User: The target is Protein NATD1 from Drosophilinae, and the binder is an 84-residue minibinder.
Target sequence: MNYALGLGEERSYGTHIVIRHTRDRFYTDINEIRAELQYTIRDGVMTIRSTNVPKELGGHGIGKLLAKAALDYALLNGQFIVIKCRFVQYYIDKYEPQYAEYILK
Starting binder: NEEEEQEELFREYQELSAIMSKRGIFSIMIPVFRMNKKEARAYLKEKMKGLSKEDRKLVREAEKLVLKLKDRRAAAKAKAAAAQ

Here is the predicted structure of the unmutated complex.
């Protein structure tokens, strides 16, 4: 069973959006254009610092996927979370308020 | 290797959770990240009572993935600590 096709996305962006990560960012590359979320981890705290979705990639929910990936990763790794990114705070407030319980002020 | 397997498992989780978000049933999974197996089972049993058969299947699959991811992370952390 291939969940990679994600919610029946059969658009010009290929068959699915794959979020990858490195030690300092979550990102996806679509048609050689990068959308990314930058973070740092120190002393068991993930600080989410910025989200950048280029205009060409806008309107497809990529920012929400980046935010969700980072938040879930931090929770799975037992990390505390600090939000320094307005988009991720907006995402939590608007779409997934249950994350708020795990965010440090 | 172990790192590659963990990354693949996390990617599988990301795909499933995106489906659940689209169906409006992901939010119930967020507290599970901080629950042990017994707590998660009891909590999700209650939350699944109002869900369709199809949505309950998605929740059960997500529970398995979250618990597996947490167990593998705990084992890797313990192994790294023992090696230091």
């Amino acid at each position: 069973m291939n969940y990679a096709l994600g919610l029946g996305e059969e658009r010009s962006y290929g068959t699915h959006i794959v979020i990858r990560h490195t030690r300092d960012r979550f990102y996806t590359d679509i048609n050689e254009i990068r959308a990314e979320l930058q973070y740092t981890i120190r002393d068991g705290v993930m600080t989410i610092r910025s989200t950048n979705v280029p205009k060409e990639l806008g309107g497809h929910g990529i920012g929400k996927l980046l935010a969700k990936a980072a938040l879930d990763y931090a929770l799975l790794n037992g990390q505390f979370i600090v939000i320094k990114c307005r988009f991720v705070q907006y995402y939590i407030d608007k779409y997934e308020p249950q994350y708020a319980e795990y965010i440090l002020k | 290797n172990e790192e590659e397997e963990q990354e693949e498992l996390f990617r599988e989780y990301q795909e499933l959770s995106a489906i659940m978000s689209k169906r409006g049933i992901f939010s119930i999974m967020i507290p599970v990240f901080r629950m042990n197996k017994k707590e998660a089972r009891a909590y999700l049993k209650e939350k699944m009572k109002g869900l369709s058969k199809e949505d309950r299947k998605l929740v059960r699959e997500a529970e398995k993935l979250v618990l597996k991811l947490k167990d593998r992370r705990a084992a890797a952390k313990a192994k790294a600590a023992a090696a230091q």
All structures and effects discussed here are expected from a structure prediction model, not measured, and real binding may differ. Starting with helix 1 of the binder, does E15V disrupt the binder's association with the target?

Advisor: No, association is predicted to be promoted. In the starting design, the binder's Glu15 lies against the target's Ala4. Val15 gives that up and makes only slight contact with the target's His16. Nearby, the binder's Arg11 now rests against target Val18, and Gln14 hydrogen-bonds to the backbone of target Ile19. Valine's own contacts don't explain the gain; perhaps an uncharged side chain simply suits this spot better. E15V is carried forward as the running best.

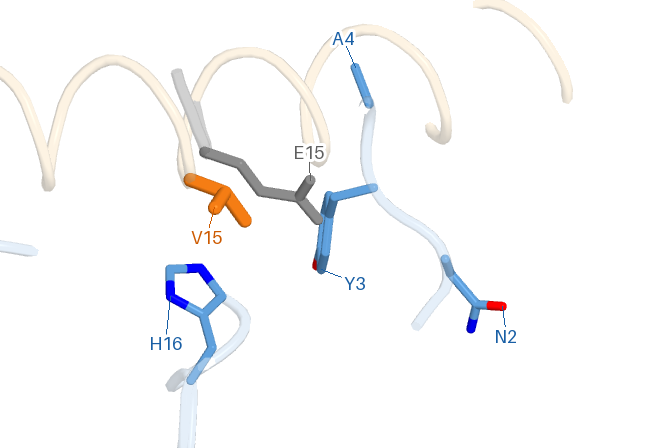
Close-up of E15V, with the old side chain in gray, the new one in orange and the target's Asn2, Tyr3, Ala4 and His16 in blue. Each close-up shows one of several predicted models, with close polar atoms joined by dashes; the text goes by what most predictions agree on, which may be fewer bonds.

User: Now take two changes in helix 1 together, E12M and S21F. Tell me if they compromise binding.

Advisor: Yes, binding is predicted to be severely compromised. Position 12 has no steady target contact before or after. Ser21 sits lightly beside the target's Lys68 and Glu96, while Phe21 lies against target Tyr91 and Glu96. That looks like more contact, so the contacts don't explain the large loss. Phenylalanine's bulk may be poorly tolerated there, but the two changes can't be separated. The running best keeps Glu12 and Ser21.

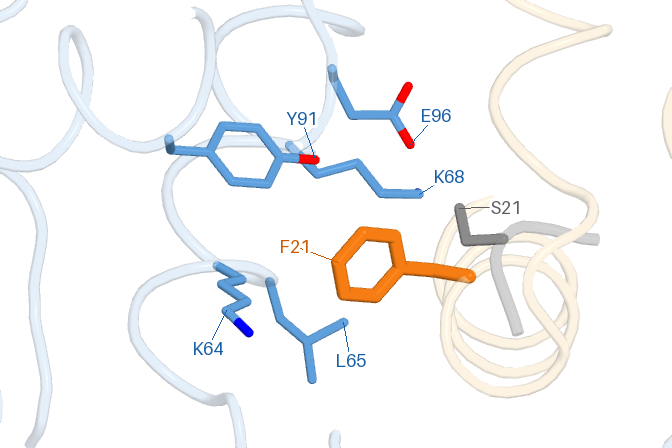
Close-up of S21F with the target's Lys64, Leu65, Lys68, Tyr91 and Glu96.

User: True or false: compared with the running best, E7F in helix 1 plus R73K in helix 4 changes binding to the target very little.

Advisor: False; binding is predicted to deteriorate. Glu7 has no steady target contact in the running best, whereas Phe7 lies against the target's Arg20. At the other site, Arg73 both touches target Asn77 and hydrogen-bonds to it; Lys73 keeps the touch but loses the hydrogen bond. The binder's Lys22 gains a salt bridge with target Glu10, which evidently doesn't compensate. The lost hydrogen bond is a plausible contributor, though E7F may matter too. Neither change is kept.

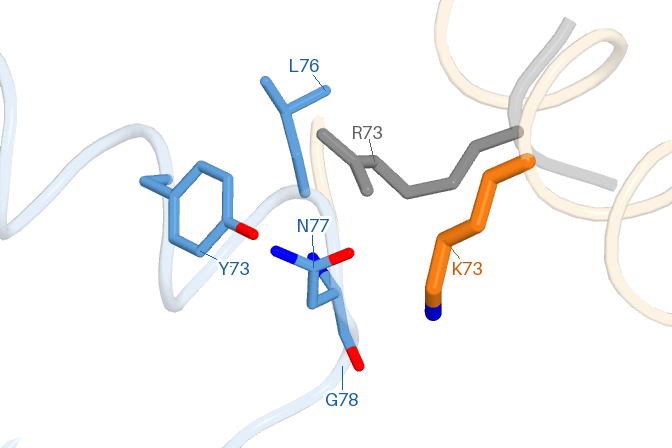
Close-up of R73K with the target's Tyr73, Leu76, Asn77 and Gly78.

User: Is the variant with I30F in helix 2 and V66W in helix 4 worth pursuing for binding?

Advisor: No, it is predicted to bind worse. Ile30 nestles against the target's Gln98, Tyr99 and Tyr102. Phe30 keeps all three, adds Leu75, and forms a hydrogen bond from its own backbone to Tyr102. Trp66, like Val66, makes only slight contact with target Leu76. However, the binder shifts, and helix 1 loses two hydrogen bonds: Tyr13 to target Asp72, and Gln14 to the backbone of target Ile19. Added bulk may force that shift, but which change is responsible is unclear. The running best keeps Ile30 and Val66.

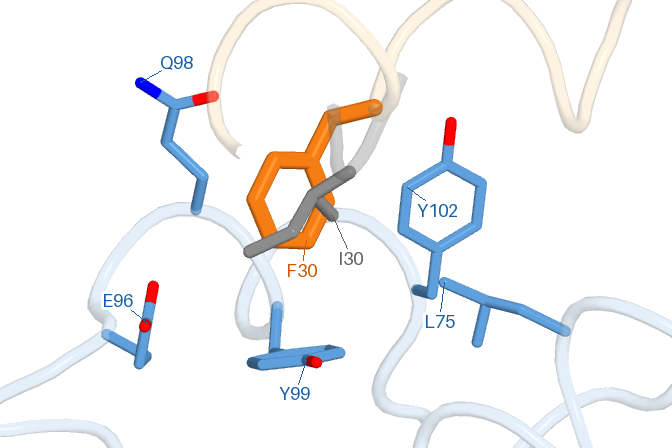
Close-up of I30F with the target's Leu75, Glu96, Gln98, Tyr99 and Tyr102.

User: Back to position 21, this time alone. Should S21R be considered a gain-of-binding variant?

Advisor: No, it is predicted to lose a great deal of binding. On paper Arg21 gains plenty: salt bridges with the target's Asp72 and Glu96 and a hydrogen bond to Tyr99. But it also crowds target Lys68, which carries the same positive charge. Two neighbors lose their hold on that lysine: Ser17 its hydrogen bond, and Phe26 its contact. A likely reading is that the new arginine displaces an arrangement built around Lys68. Ser21 stays.

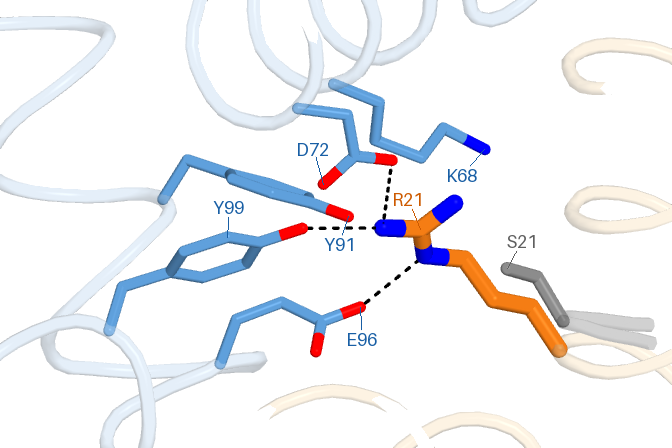
Close-up of S21R with the target's Lys68, Asp72, Tyr91, Glu96 and Tyr99.

User: Could R11L in helix 1, together with I30V in helix 2, cost the binder some of its grip on the target?

Advisor: No, the grip is predicted to stay about as before. Arg11 rests against the target's Val18 but sits near Arg20, a like charge. Leu11 keeps Val18, adds target Tyr13, and removes the charge clash. Val30, one carbon smaller than isoleucine, still reaches Gln98, Tyr99 and Tyr102. The binder's placement shifts somewhat. Any benefit at one position could be hiding a cost at the other, so neither is judged alone. The running best is unchanged.

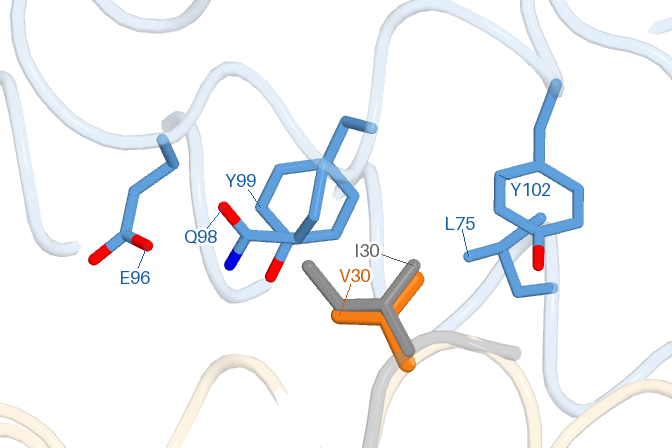
Close-up of I30V with the target's Leu75, Glu96, Gln98, Tyr99 and Tyr102.

User: Does F26M in helix 2, combined with K57N in helix 4, disrupt the binder's association with the target?

Advisor: Yes, association is predicted to be disrupted. Phe26 lies against the target's Lys68, and Met26 does the same. Position 57 has no steady target contact with either residue. What disappears is the hydrogen bond from the binder's Ser17 to Lys68. Losing the flat aromatic ring over the lysine may matter, but K57N can't be ruled out as a contributor. Phe26 and Lys57 remain.

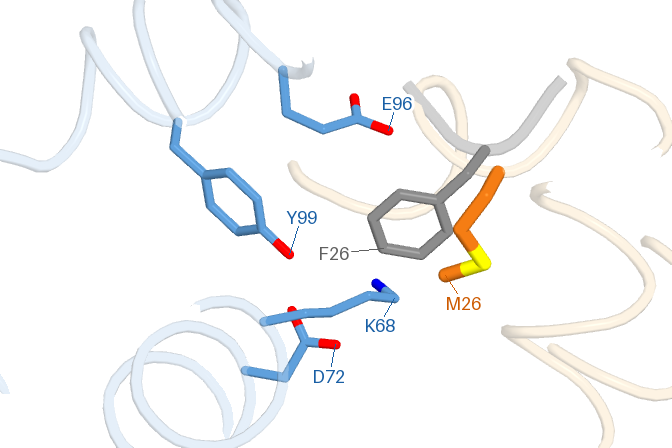
Close-up of F26M with the target's Lys68, Asp72, Glu96 and Tyr99.

User: Tell me if R11N, on its own in helix 1, compromises binding.

Advisor: It doesn't; it is predicted to strengthen it. Asn11 keeps Arg11's contact with the target's Val18 while removing the positive charge that sat close to target Arg20. Relief of that repulsion is a reasonable explanation. Farther away, the binder's Arg73 gains a hydrogen bond to the backbone of target Leu76. R11N joins E15V in the running best.

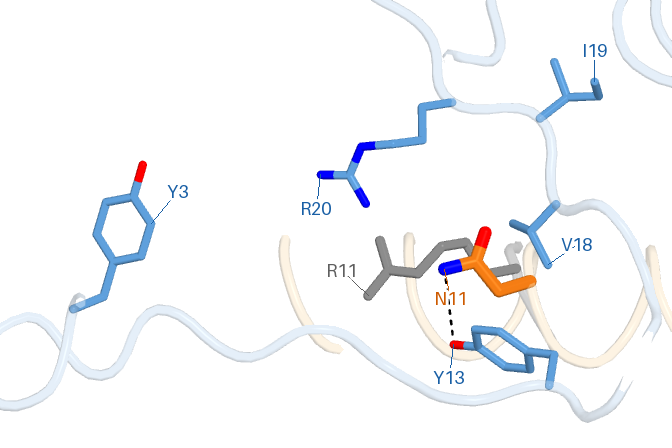
Close-up of R11N with the target's Tyr3, Tyr13, Val18, Ile19 and Arg20.

User: True or false: compared with the running best, K77R in helix 4 changes binding to the target very little.

Advisor: True, as far as the prediction goes. Lys77 has no steady target contact, and Arg77 only grazes the target's Asn77. Nearby Arg73 trades hydrogen bonds to the backbones of target Leu76 and Asn77 for one to Asn77 itself, plus contact with Tyr73. The positive charge at 77 is conserved, which fits a neutral result. The running best keeps Lys77.

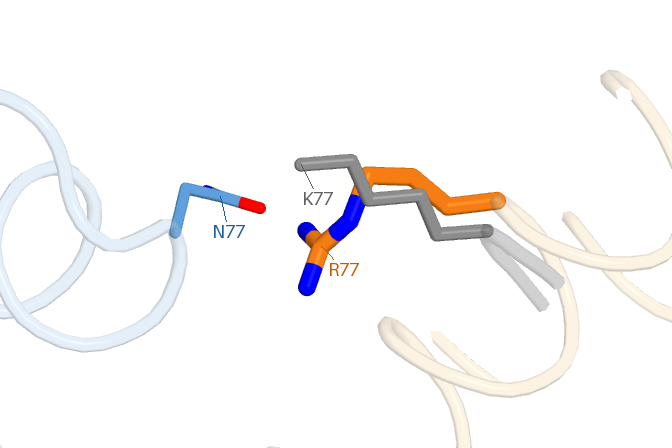
Close-up of K77R with the target's Asn77.

User: Is the variant with S17E in helix 1 and S27Q in helix 2 worth pursuing for binding?

Advisor: No, it is predicted to bind much worse. In the running best, Ser17 hydrogen-bonds to the target's Lys68, while Ser27 hydrogen-bonds to target Glu96 and touches Gln98. With both changes, the model no longer settles on a trustworthy placement, so there are no new contacts to interpret. Both replacements are larger than serine, and space may be short, but the result doesn't say which one does the damage. Both serines stay.

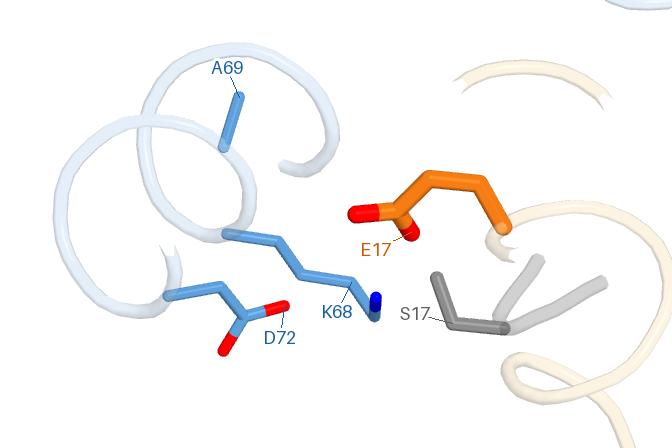
Close-up of S17E, the variant laid onto the earlier design's pose, with the target's Lys68, Ala69 and Asp72.

User: Should Y13K, in helix 1, be considered a gain-of-binding variant?

Advisor: No, it is predicted to lose a great deal of binding. Tyr13 lies against the target's Asp72 and hydrogen-bonds to it. Lysine might seem a natural partner for that acid, yet the model finds no reliable placement for the variant. Lysine lacks tyrosine's aromatic ring, and a positive charge may also be unwelcome with target Lys68 in the neighborhood. Tyr13 is retained.

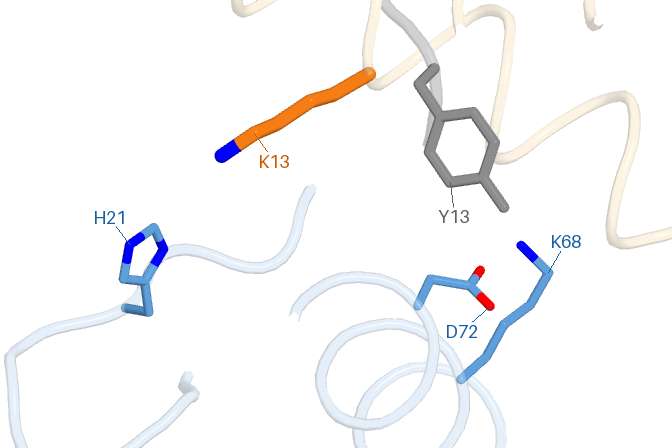
Close-up of Y13K, the variant laid onto the earlier design's pose, with the target's His21, Lys68 and Asp72.

User: Could Q14E, also in helix 1, cost the binder some of its grip on the target?

Advisor: Yes, the grip is predicted to loosen drastically. Gln14 rests against the target's Ile19 and its side chain hydrogen-bonds to that residue's backbone. Glutamate has nearly the same size and shape but swaps a neutral amide for a negative charge, and the binding pose becomes unreliable. Since little else changes, the charge is the likely problem. The running best keeps Gln14.

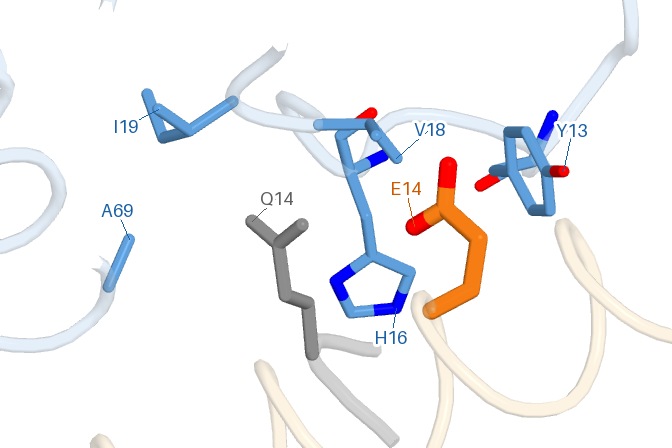
Close-up of Q14E, the variant laid onto the earlier design's pose, with the target's Tyr13, His16, Val18, Ile19 and Ala69.

User: Does F33S, in helix 2, disrupt the binder's association with the target?

Advisor: Yes, association is predicted to be strongly disrupted. Phe33 covers the target's Asp72, Leu75 and Leu76. Ser33 still touches the two leucines but loses Asp72, and the binder's Tyr13 loses its hydrogen bond to that same aspartate. Helix 1 picks up a few contacts, including Phe10 with Asp72, without rescuing the prediction. A small polar side chain probably offers the leucines far less nonpolar surface than phenylalanine does. Phe33 stays.

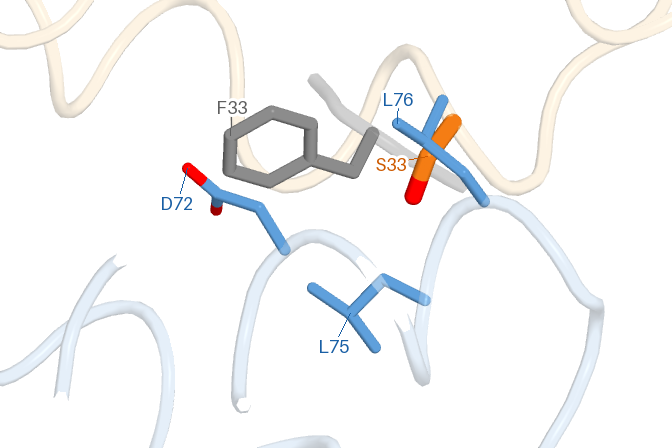
Close-up of F33S with the target's Asp72, Leu75 and Leu76.

User: Tell me if S27V, tested alone in helix 2, compromises binding.

Advisor: Yes, binding is predicted to be severely compromised. Ser27 hydrogen-bonds to the target's Glu96 and touches Gln98. Val27 keeps the Gln98 contact but can't make the hydrogen bond, leaving a nonpolar side chain where Glu96 had a polar partner. That is the simplest explanation, although the binder's Arg73 also loses its hydrogen bond to the backbone of target Leu76. The running best keeps Ser27.

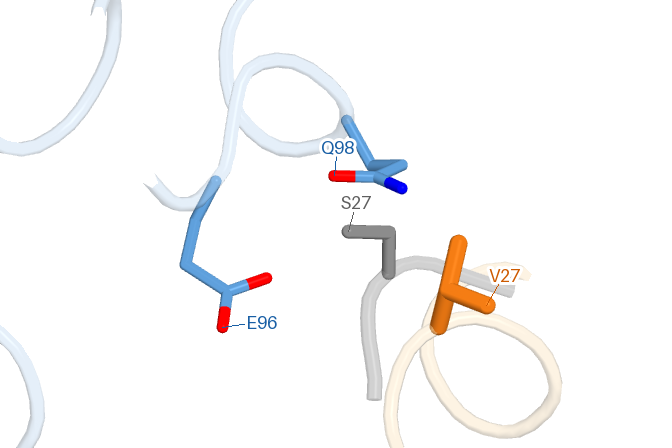
Close-up of S27V with the target's Glu96 and Gln98.

User: True or false: compared with the running best, R34F in helix 2 changes binding to the target very little.

Advisor: False; binding is predicted to deteriorate. Arg34 lies along the target's Tyr102 and hydrogen-bonds to the backbone of Gln79. Phe34 keeps Tyr102 and gains Leu75, but it has no side-chain group to replace that hydrogen bond. The extra nonpolar contact apparently doesn't cover the loss. Arg34 is kept.

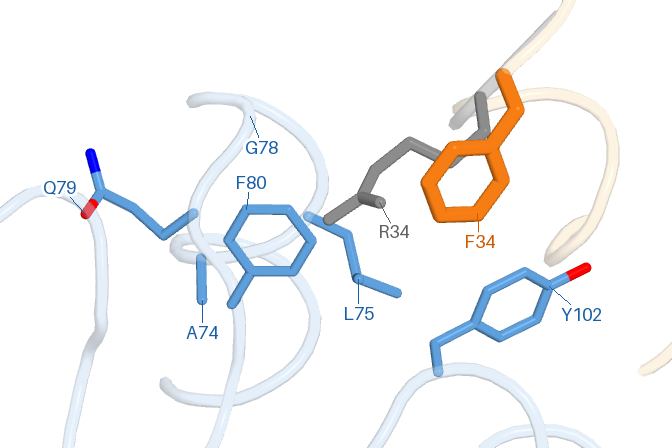
Close-up of R34F with the target's Ala74, Leu75, Gly78, Gln79, Phe80 and Tyr102.

User: Is the F10E variant, in helix 1, worth pursuing for binding?

Advisor: No, it is predicted to bind much worse. Phe10 sits against the target's Ala69, Tyr73 and Leu76, a largely nonpolar patch. Glu10 loses all three and only grazes target His21. The binder moves, and Asn11 lets go of target Val18. A charged side chain is likely a poor fit for that greasy surface. Phe10 remains in the running best.

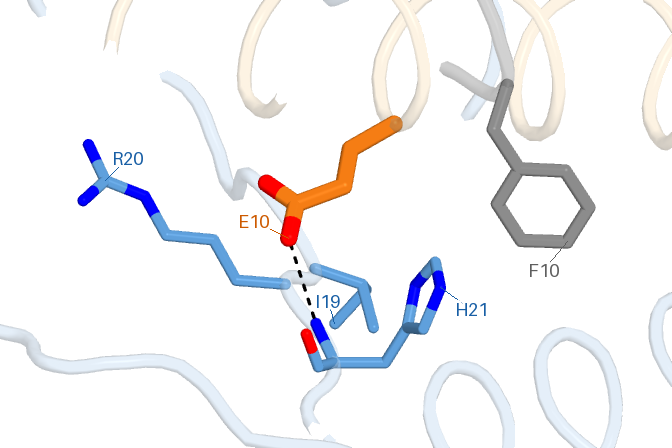
Close-up of F10E, the old binder laid onto the new pose, with the target's Ile19, Arg20 and His21.

User: Should E8D plus Q14E, both in helix 1, be considered a gain-of-binding variant?

Advisor: No, it is predicted to lose a great deal of binding. Glu8 hydrogen-bonds to the target's Tyr13, and Gln14 to the backbone of target Ile19. With both changed, the model again gives no dependable placement. Q14E alone was already predicted to be very harmful, so this result says little about the shorter aspartate at position 8. Glu8 and Gln14 stay.

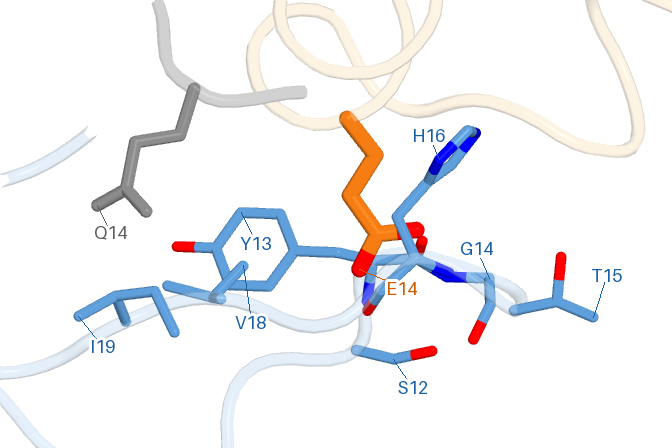
Close-up of Q14E in the paired variant, laid onto the earlier design's pose, with the target's Ser12, Tyr13, Gly14, Thr15, His16, Val18 and Ile19.

User: Could A18N in helix 1, together with F26Y in helix 2, cost the binder some of its grip on the target?

Advisor: No, the grip is predicted to tighten. Ala18 only grazes the target's Lys68; Asn18 hydrogen-bonds to it and touches Leu65. Tyr26 keeps Phe26's contact with Lys68 and adds both contact and a hydrogen bond with Asp72. The pose shifts, and the binder's Tyr13 gives up its own hold on Asp72. New polar partners for Lys68 and Asp72 plausibly explain the gain, but the two changes aren't separated. Both are carried forward.

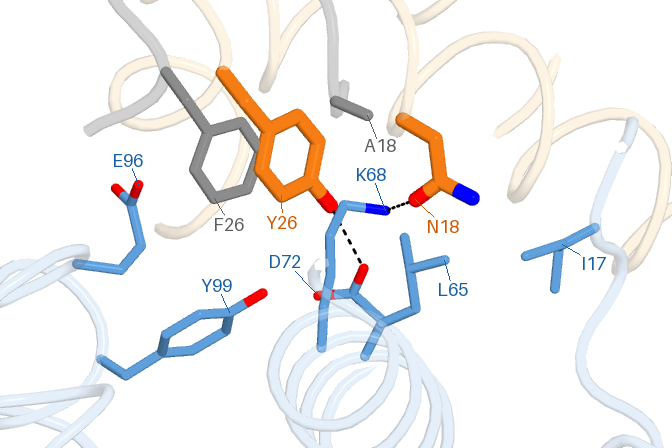
Close-up of F26Y and A18N with the target's Ile17, Leu65, Lys68, Asp72, Glu96 and Tyr99.

User: Which design is the overall best?

Advisor: It is this last one, which combines E15V, R11N, A18N and F26Y. It is predicted to bind far better than the starting design, with a confidently modelled interface.
Final binder: NEEEEQEELFNEYQVLSNIMSKRGIYSIMIPVFRMNKKEARAYLKEKMKGLSKEDRKLVREAEKLVLKLKDRRAAAKAKAAAAQ

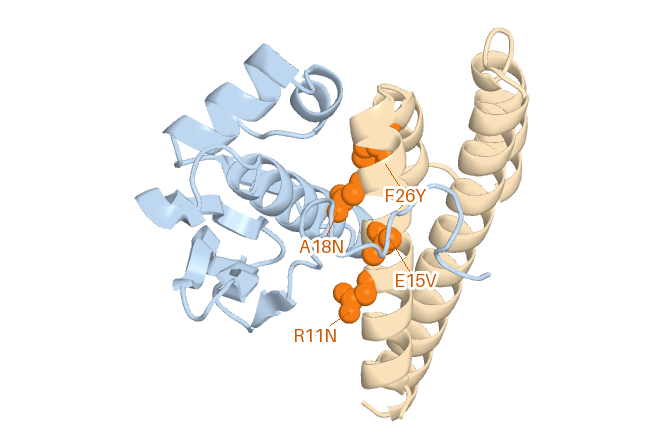
The whole final complex, with the target in pale blue, the binder in pale orange and the side chains that differ from the start as orange spheres.

User: So what does this target want from a binder?

Advisor: The predictions favor aromatic side chains at 10 and 33, over the target's Tyr73, Leu75 and Leu76; glutamate at 10 or serine at 33 is expected to cost a lot. Position 30 favors a mid-sized nonpolar residue: isoleucine works, valine looks tolerable, and phenylalanine fared worse, though each was tested alongside another change.

Around that core, specific polar partners matter. The predictions favor neutral Gln14 for the backbone of Ile19, Ser27 for Glu96, and Arg34 for the backbone of Gln79. Arg73 seems better than lysine near Asn77, with less certainty because E7F came along. Ser17 reaches Lys68, but its replacement was only tested together with S27Q. Asn18 and Tyr26 look good as a pair beside Lys68 and Asp72. Tyr13 also appears important, even though its contact with Asp72 is gone in the final model.

What to avoid is mostly misplaced charge and bulk: a positive charge at 11 near Arg20, arginine at 21 near Lys68, and probably phenylalanine at 21. At 15, valine is favored over glutamate, for reasons the contacts leave open. At the edge, position 77 accepts lysine or arginine equally. The broader lesson is that new contacts don't guarantee a better prediction: Arg21 gained two salt bridges and was still expected to bind far worse.